The target is peptide deformylase from Pseudomonadota.

Target sequence: MIREILKMGDPRLLRIAAPVEHFDTPELHTLVQDMFDTMRDANGAGLAAPQIGVDLQVVIFGFGHNERYPDAPSVPETVLINPIIMPNGHDMEEGWEGCLSVPGLRGAVQRFSMIRYQGFDQYGNAIERLAEGFHARVVQHECDHLIGKLYPMRITDFSKFGYTDVLFPGLDAVRDD

Starting binder sequence: MTKEEAKKKIEEIKKELKEALKEVKKDGKPKRVKSETFAVPFSEDGEDLAVLPVGNPDLNEKQLKFILKMLDEIEEFL

Predicted structure:
């Protein structure tokens, strides 16, 4: 089922999300399905449960091929629950981000260029990955939602923040994450 | 939170997980562990990456070992 995506200004986006306590439950599978339905309807590259008003440590992300990010490498389609992420090195890189909860805008954000992340899928199976570049950026972006952070809170240069149709004329504005 | 405060909290979580792991190894039954969530200051400027410790009150041996490994890696980075 497609769910309403909360917009910046809603205090539910500022909470620290609770961990999932039980895996492979009907309720968790329904949540994961609703998140994918919602993300795909909005043409998102990722979604966090707090963005649909669910205060749980569940994020989804990924695409195999996406013409709207033609320079981005593929990101494996993933359900990541109770994540732990950490930098793999200290190198940072600047990149443009959008968010389904911050529609119509883009901003340049510094992220770690390489991370290791760990967590579980909806069945309780362990996930462990080394990620870099856009993959690493997406995971950092989505996991920020779990601690109540939106990408504008990480912007350091506000000359690189504005409306997508001005900053990137001709870009498909339906993809804001 | 400072890097030292984060390391102290991680060691407290690891102690609880190691106790649960001993119990799971003894009887083979998944064990409940308190869930905690915190952001870890990977840089000197504070509030960097989200690091959310895994809390599943019914953790099996494989899951407990996995979380302990993750916490060791975080401590090494800090």
């Amino acid at each position: 089922m497609i769910r309403e995506i909360l917009k910046m200004g809603d205090p539910r986006l500022l909470r620290i999300a609770a961990p999932v306590e039980h895996f492979d439950t009907p309720e968790l599978h329904t949540l994961v399905q609703d998140m994918f339905d919602t993300m795909r309807d909005a043409n998102g590259a990722g979604l966090a449960a707090p963005q649909i008003g669910v205060d749980l440590q569940v994020v989804i992300f990924g695409f195999g091929h996406n013409e709207r990010y033609p320079d981005a490498p593929s990101v494996p389609e993933t359900v990541l629950i109770n994540p732990i992420i950490m930098p793999n090195g200290h190198d940072m890189e600047e990149g443009w981000e959008g968010c389904l909860s911050v529609p119509g805008l883009r901003g340049a954000v510094q992220r770690f260029s390489m991370i290791r992340y760990q967590g579980f899928d909806q069945y309780g199976n362990a996930i462990e990955r080394l990620a870099e570049g856009f993959h690493a950026r997406v995971v950092q972006h989505e996991c920020d939602h779990l601690i109540g952070k939106l990408y504008p809170m990480r912007i350091t240069d506000f000359s690189k923040f504005g409306y997508t149709d001005v900053l990137f004329p001709g870009l498909d504005a339906v993809r804001d994450d | 939170m400072t890097k030292e405060e984060a390391k102290k909290k991680i060691e407290e979580i690891k102690k609880e997980l190691k106790e649960a792991l001993k119990e799971v190894k003894k009887d083979g039954k998944p064990k409940r562990v308190k869930s905690e969530t915190f952001a870890v200051p990977f840089s000197e400027d504070g509030e960097d990456l989200a690091v959310l410790p895994v809390g599943n009150p019914d953790l099996n041996e494989k899951q407990l070992k996995f979380i302990l490994k993750m916490l060791d890696e975080i401590e090494e980075f800090l």

The structures and the shifts in binding described here all come from computation, and none is an experimental observation.

What does F66M do in the binder's second helix? It is predicted to boost binding. Phe66 lies against the target's Gln118 and Glu128, and Met66 keeps both while reaching Phe120 and Ala126. A flexible chain probably follows this strand surface better than a rigid ring. The design becomes the running best.

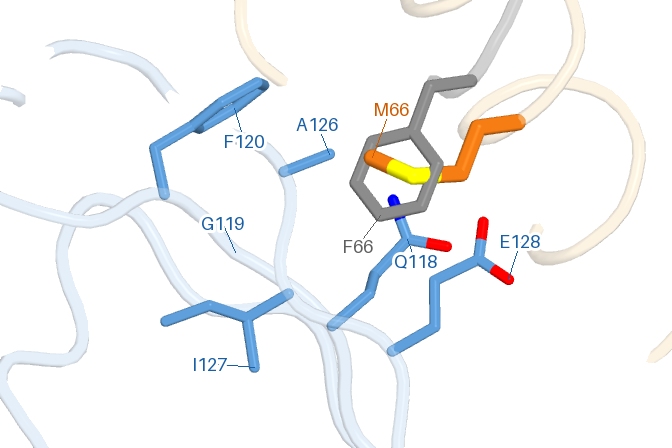
F66M near the target's Gln118, Phe120, Ala126 and Glu128, with the old side chain gray, the new one orange and target residues blue. These views use one predicted model apiece and draw its polar contacts as dashes; some don't hold up in repeat predictions, and the text doesn't count them.

How do L52I and P53S fare together in the binder's second strand? Predicted binding is stronger, and both are carried forward. Ile52 gives up most of leucine's contact with the target's Gln57, Pro83 and Leu146. Ser53 hydrogen-bonds to Gln57, rests on Asn82 and takes over the backbone bond to Pro83, which proline, lacking an amide hydrogen, cannot donate. Neither substitution can be credited alone.

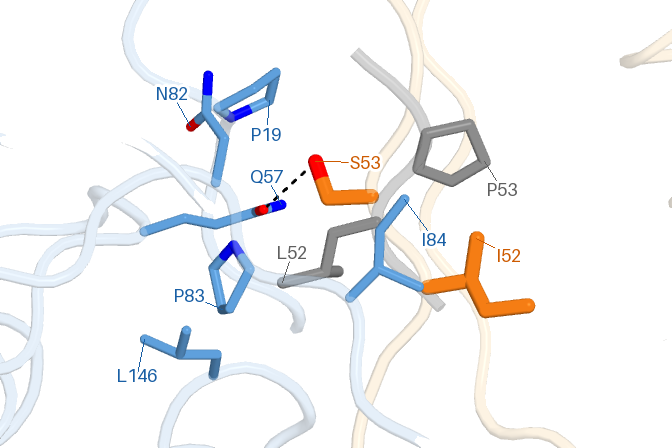
L52I and P53S beside the target's Gln57, Asn82, Pro83 and Ile84.

What happens with M66K? This step is expected to hurt. Lys66 forms a salt bridge with the target's Glu128 but loses methionine's packing across Gln118, Phe120 and Ala126. The charge pair seems a poor trade for that coverage, and Met66 stays.

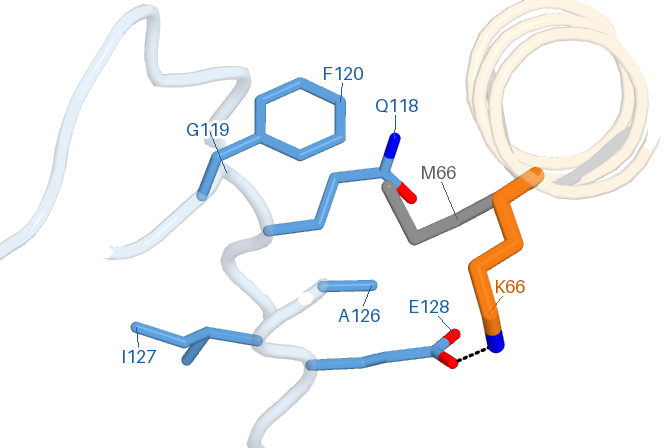
M66K with the target's Gln118, Phe120, Ala126 and Glu128.

And E73T, farther along the same helix? The variant is predicted to bind more weakly. Both side chains touch the target's Met86, but short, neutral threonine cannot keep the salt bridge to Arg116. That loss is the likely cause, and Glu73 is retained.

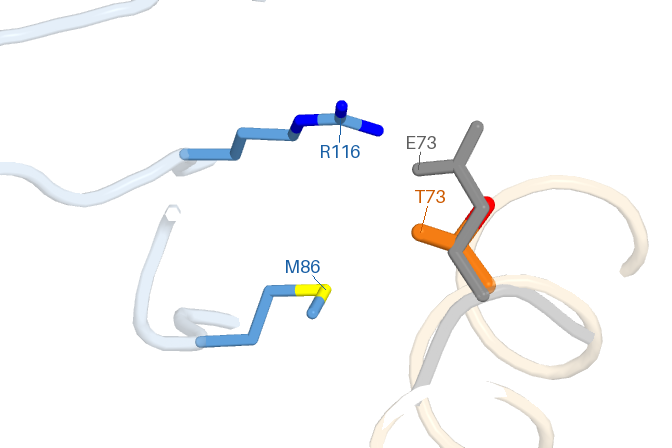
E73T next to the target's Met86 and Arg116.

What comes of S53A? Predicted binding is about the same, so the running best stands. Ala53 still rests on the target's Asn82, without serine's hydrogen bond to Gln57 or the backbone bond to Pro83. Those bonds apparently add little.

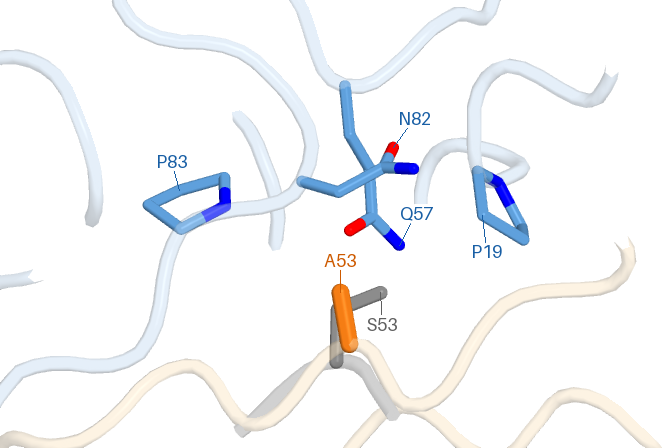
S53A among the target's Gln57, Asn82 and Pro83.

What about N56A, in a binder loop, with F77K, near the chain's end? The pair is predicted to diminish binding and is dropped. Ala56 keeps the target's Glu21 and adds Pro19. Lys77 holds only Met86, whereas phenylalanine also covers Pro87, Gly89 and His90. Losing the ring may be the cost, but other contacts shift too, and the two effects are not separated.

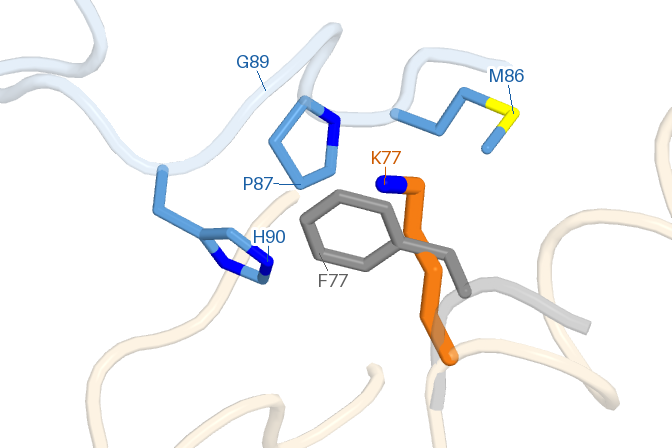
F77K by the target's Met86, Pro87, Gly89 and His90.

How does R32K affect the binder loop facing the target's Glu21? It leaves predicted binding essentially unchanged and is not adopted. Arginine forms a salt bridge with Glu21, while lysine only grazes it. This pairing seems to matter little, perhaps because water competes for both charges.

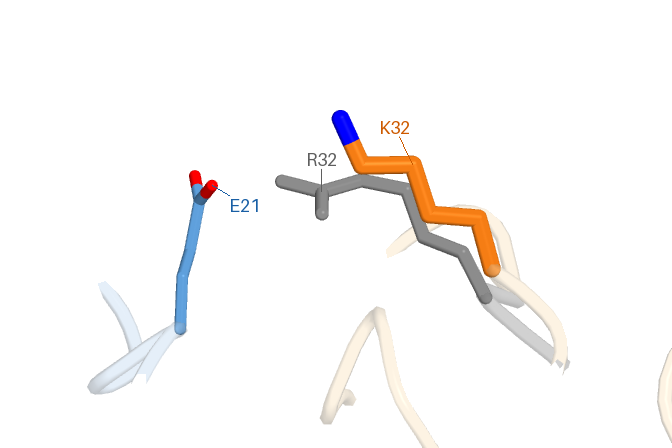
R32K opposite the target's Glu21.

What if the substitution is S53E? Predicted binding is weaker, and Ser53 remains. Glutamate lies against the target's Pro19, Gln57 and Asn82 but loses both of serine's hydrogen bonds. Since alanine loses them with no clear penalty, the trouble is more plausibly the added bulk or charge.

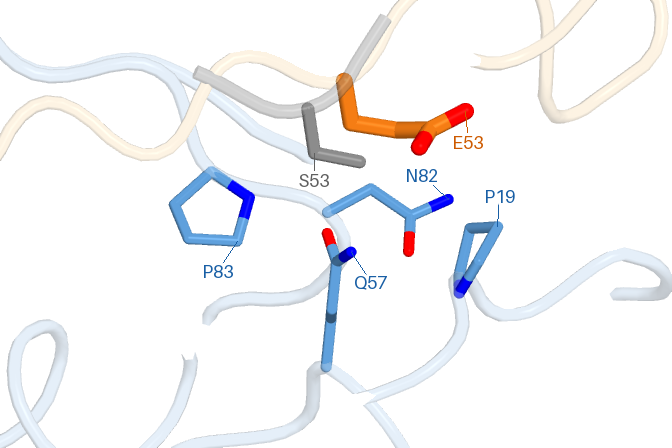
S53E amid the target's Pro19, Gln57, Asn82 and Pro83.

How does L49K play out in the binder's second strand? It is expected to hurt and is set aside. Leu49 sits against the target's Phe112, a natural hydrophobic partner. Lysine leaves that ring and merely brushes the like-charged Arg154, while binder Ser53 loses its backbone bond to Pro83. The lost nonpolar contact probably matters most.

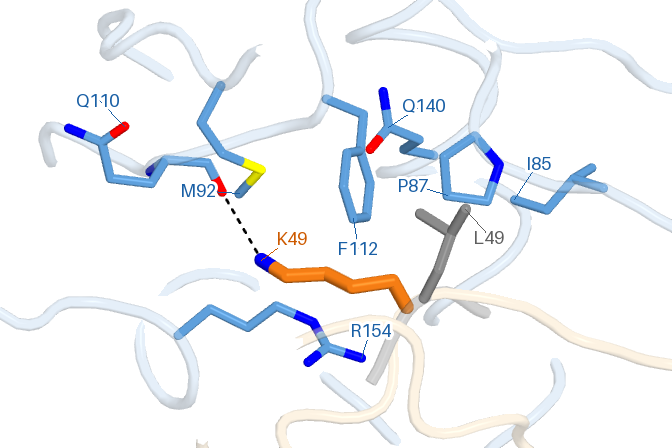
L49K with the target's Phe112 and Arg154.

What follows from combining S43F and I74F? The design is predicted to bind far more weakly, so neither is kept. Binder loop residue Ser43 has no lasting target contact, while Phe43 meets Met92 and Phe112. In the helix, Phe74 adds the target's Ile84 to Met86, but binder Phe42 loses Met86. Crowding is possible, though this step cannot say which ring is responsible.

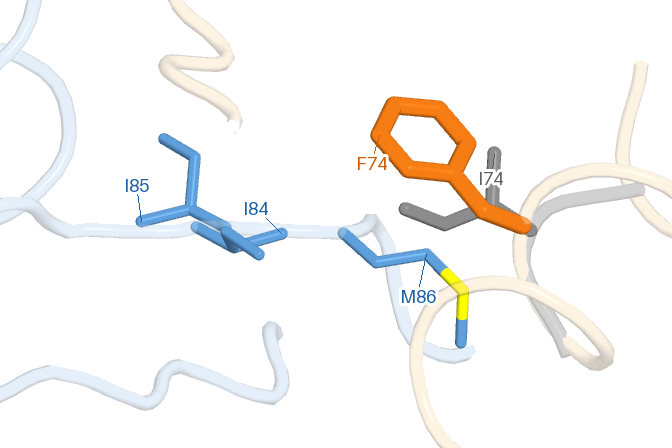
I74F beside the target's Ile84, Ile85 and Met86.

And S43G? Predicted binding hardly moves, and the running best is unchanged. Neither serine nor glycine keeps in contact with the target, so removing the side chain presumably costs little. Elsewhere, the target's Phe23 trades binder Pro57 for Asn56.

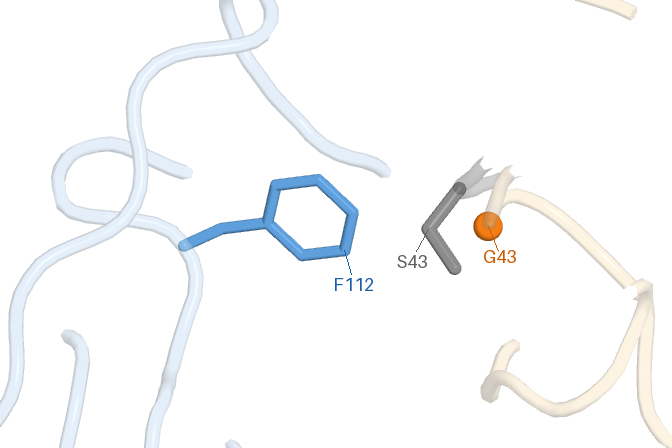
S43G near the target's Phe112.

What is the effect of M70Y in the binder's second helix? It is predicted to diminish binding. Met70 spreads over the target's Ile84, Ile85, Met86, Arg116, Tyr117 and Gln118. Tyrosine gains hydrogen bonds to Glu128 and the Tyr117 backbone but lets go of Ile85 and Met86, and binder Phe77 also loses Met86. Pliable nonpolar packing seems worth more here, so Met70 stays.

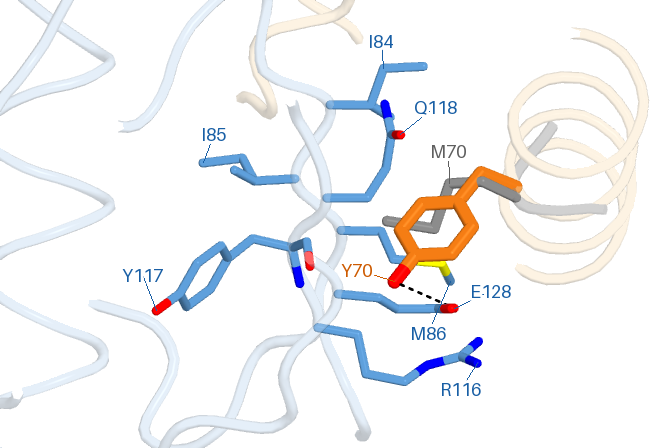
M70Y against the target's Ile84, Ile85, Met86, Tyr117 and Glu128.

What does F42I do in the loop before the binder's second strand? Predicted binding is much weaker, and Phe42 is retained. Its ring spans the target's Met86, Pro87 and Phe112, whereas isoleucine reaches only Phe112. Hydrophobicity alone appears insufficient without the ring's breadth.

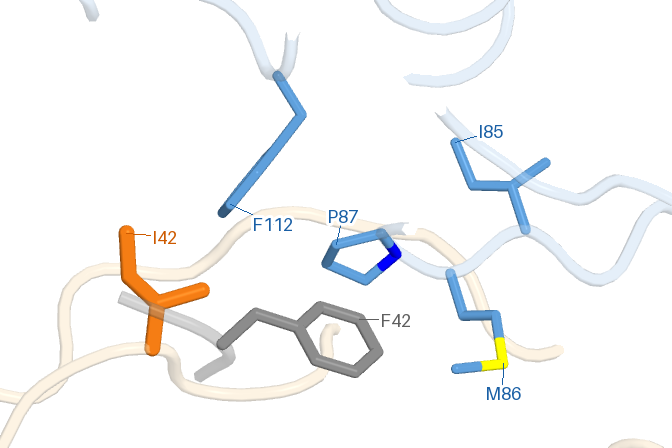
F42I with the target's Met86, Pro87 and Phe112.

How do D48Q and E73V work as a pair? They are expected to hurt badly and are discarded. Binder loop residue 48 swaps a backbone hydrogen bond to the target's Arg154 for contact with Phe112. Val73 keeps Met86 but loses the Arg116 salt bridge, as threonine does. Binder Ser53 and Gln63 also lose bonds to the target's backbone, so the blame cannot be apportioned.

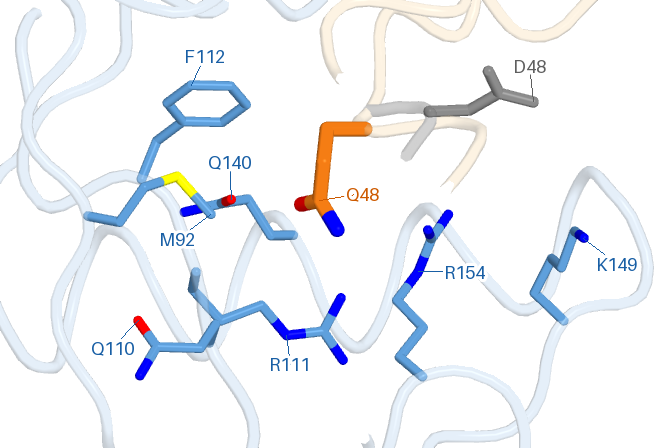
D48Q near the target's Phe112 and Arg154.

What about V51E with M66L? Together they are predicted to bind more weakly, and the running best holds. In the binder's strand, Val51 rests on the target's Cys143 and Ile147, while Glu51 shifts to Ile85 and Gln140, close to the negative Asp144. Leu66 keeps only Gln118 of methionine's partners. Repulsion, lost packing or both may outweigh a new salt bridge between binder Asp48 and target Arg154.

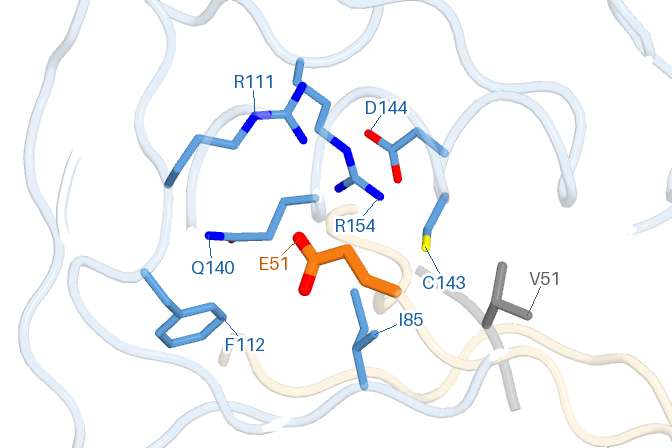
V51E by the target's Ile85, Gln140, Cys143 and Asp144.

What does I74F do by itself? Predicted binding is far weaker, so Ile74 stays. The ring again adds the target's Ile84 to Met86, but binder Phe77 loses Met86 and Gly89, suggesting that the bulk displaces its neighbors. This substitution could account for the earlier drop alongside S43F.

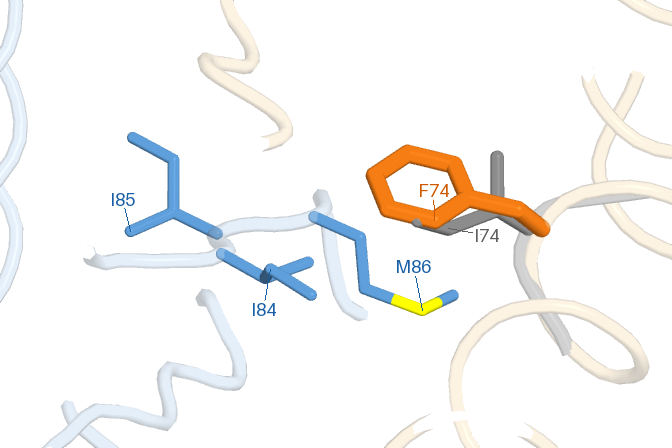
I74F alone, with the target's Ile84, Ile85 and Met86.

And what comes of S43T? It is expected to help, and it joins the running best. Threonine touches the target's Phe112, which serine and glycine do not steadily reach, and binder Ala39 gains Ile147. The extra methyl group plausibly extends the nonpolar contact, even though binder Ser53 and Gln63 lose their bonds to the target's backbone.

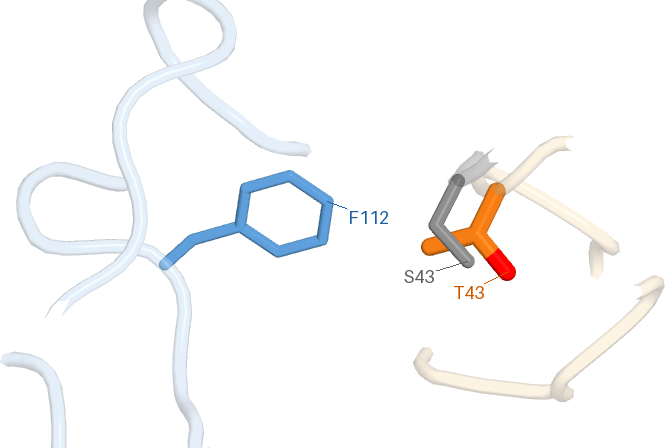
S43T beside the target's Phe112.

How does F77S fare? The variant is predicted to bind more weakly and is not kept. Serine only skims the target's Met86, abandoning the surface that phenylalanine covers across Pro87, Gly89 and His90. Other contacts come and go, but the result agrees with the lysine variant in suggesting that the ring matters.

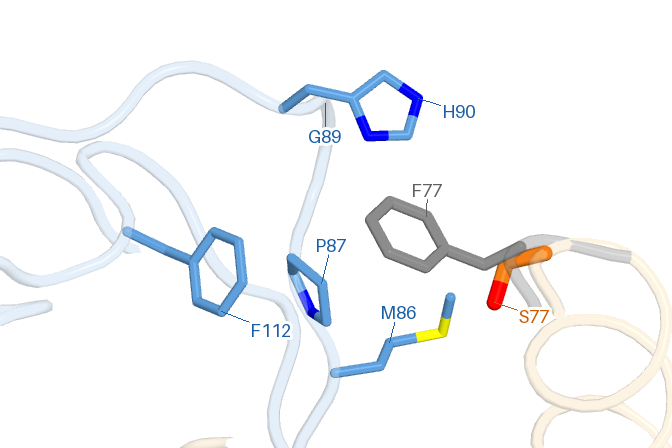
F77S facing the target's Met86, Pro87, Gly89 and His90.

The best design overall carries S43T, L52I, P53S and F66M. It is predicted to bind far more tightly than the starting design, with a confidently modelled interface.

Final binder sequence: MTKEEAKKKIEEIKKELKEALKEVKKDGKPKRVKSETFAVPFTEDGEDLAVISVGNPDLNEKQLKMILKMLDEIEEFL

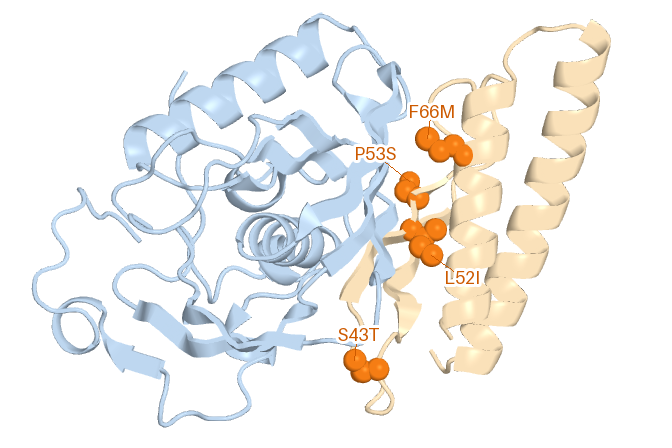
The whole final complex, with the target pale blue, the binder pale orange and side chains that differ from the start as orange spheres.

For this target, the predictions favor well-fitted nonpolar cover from Ile84 to His90 and over Phe112. On the binder, that means aromatic rings at 42 and 77, leucine at 49, threonine at 43 and a compact isoleucine at 74. Flexible methionines at 66 and 70 suit the target's strands around Gln118, and Glu73 supplies a useful salt bridge to Arg116. Position 53 does best small, as serine or alanine, while arginine and lysine serve about equally at 32.

The predictions disfavor bulky rings at binder positions 70 and 74, smaller replacements for Phe42 or Phe77, lysine at 49 or 66, and glutamate at 53. A negative charge near the target's Asp144 is also suspect, though it is tried only in combination. Added hydrogen bonds or salt bridges are not expected to help here when they come at the cost of good packing.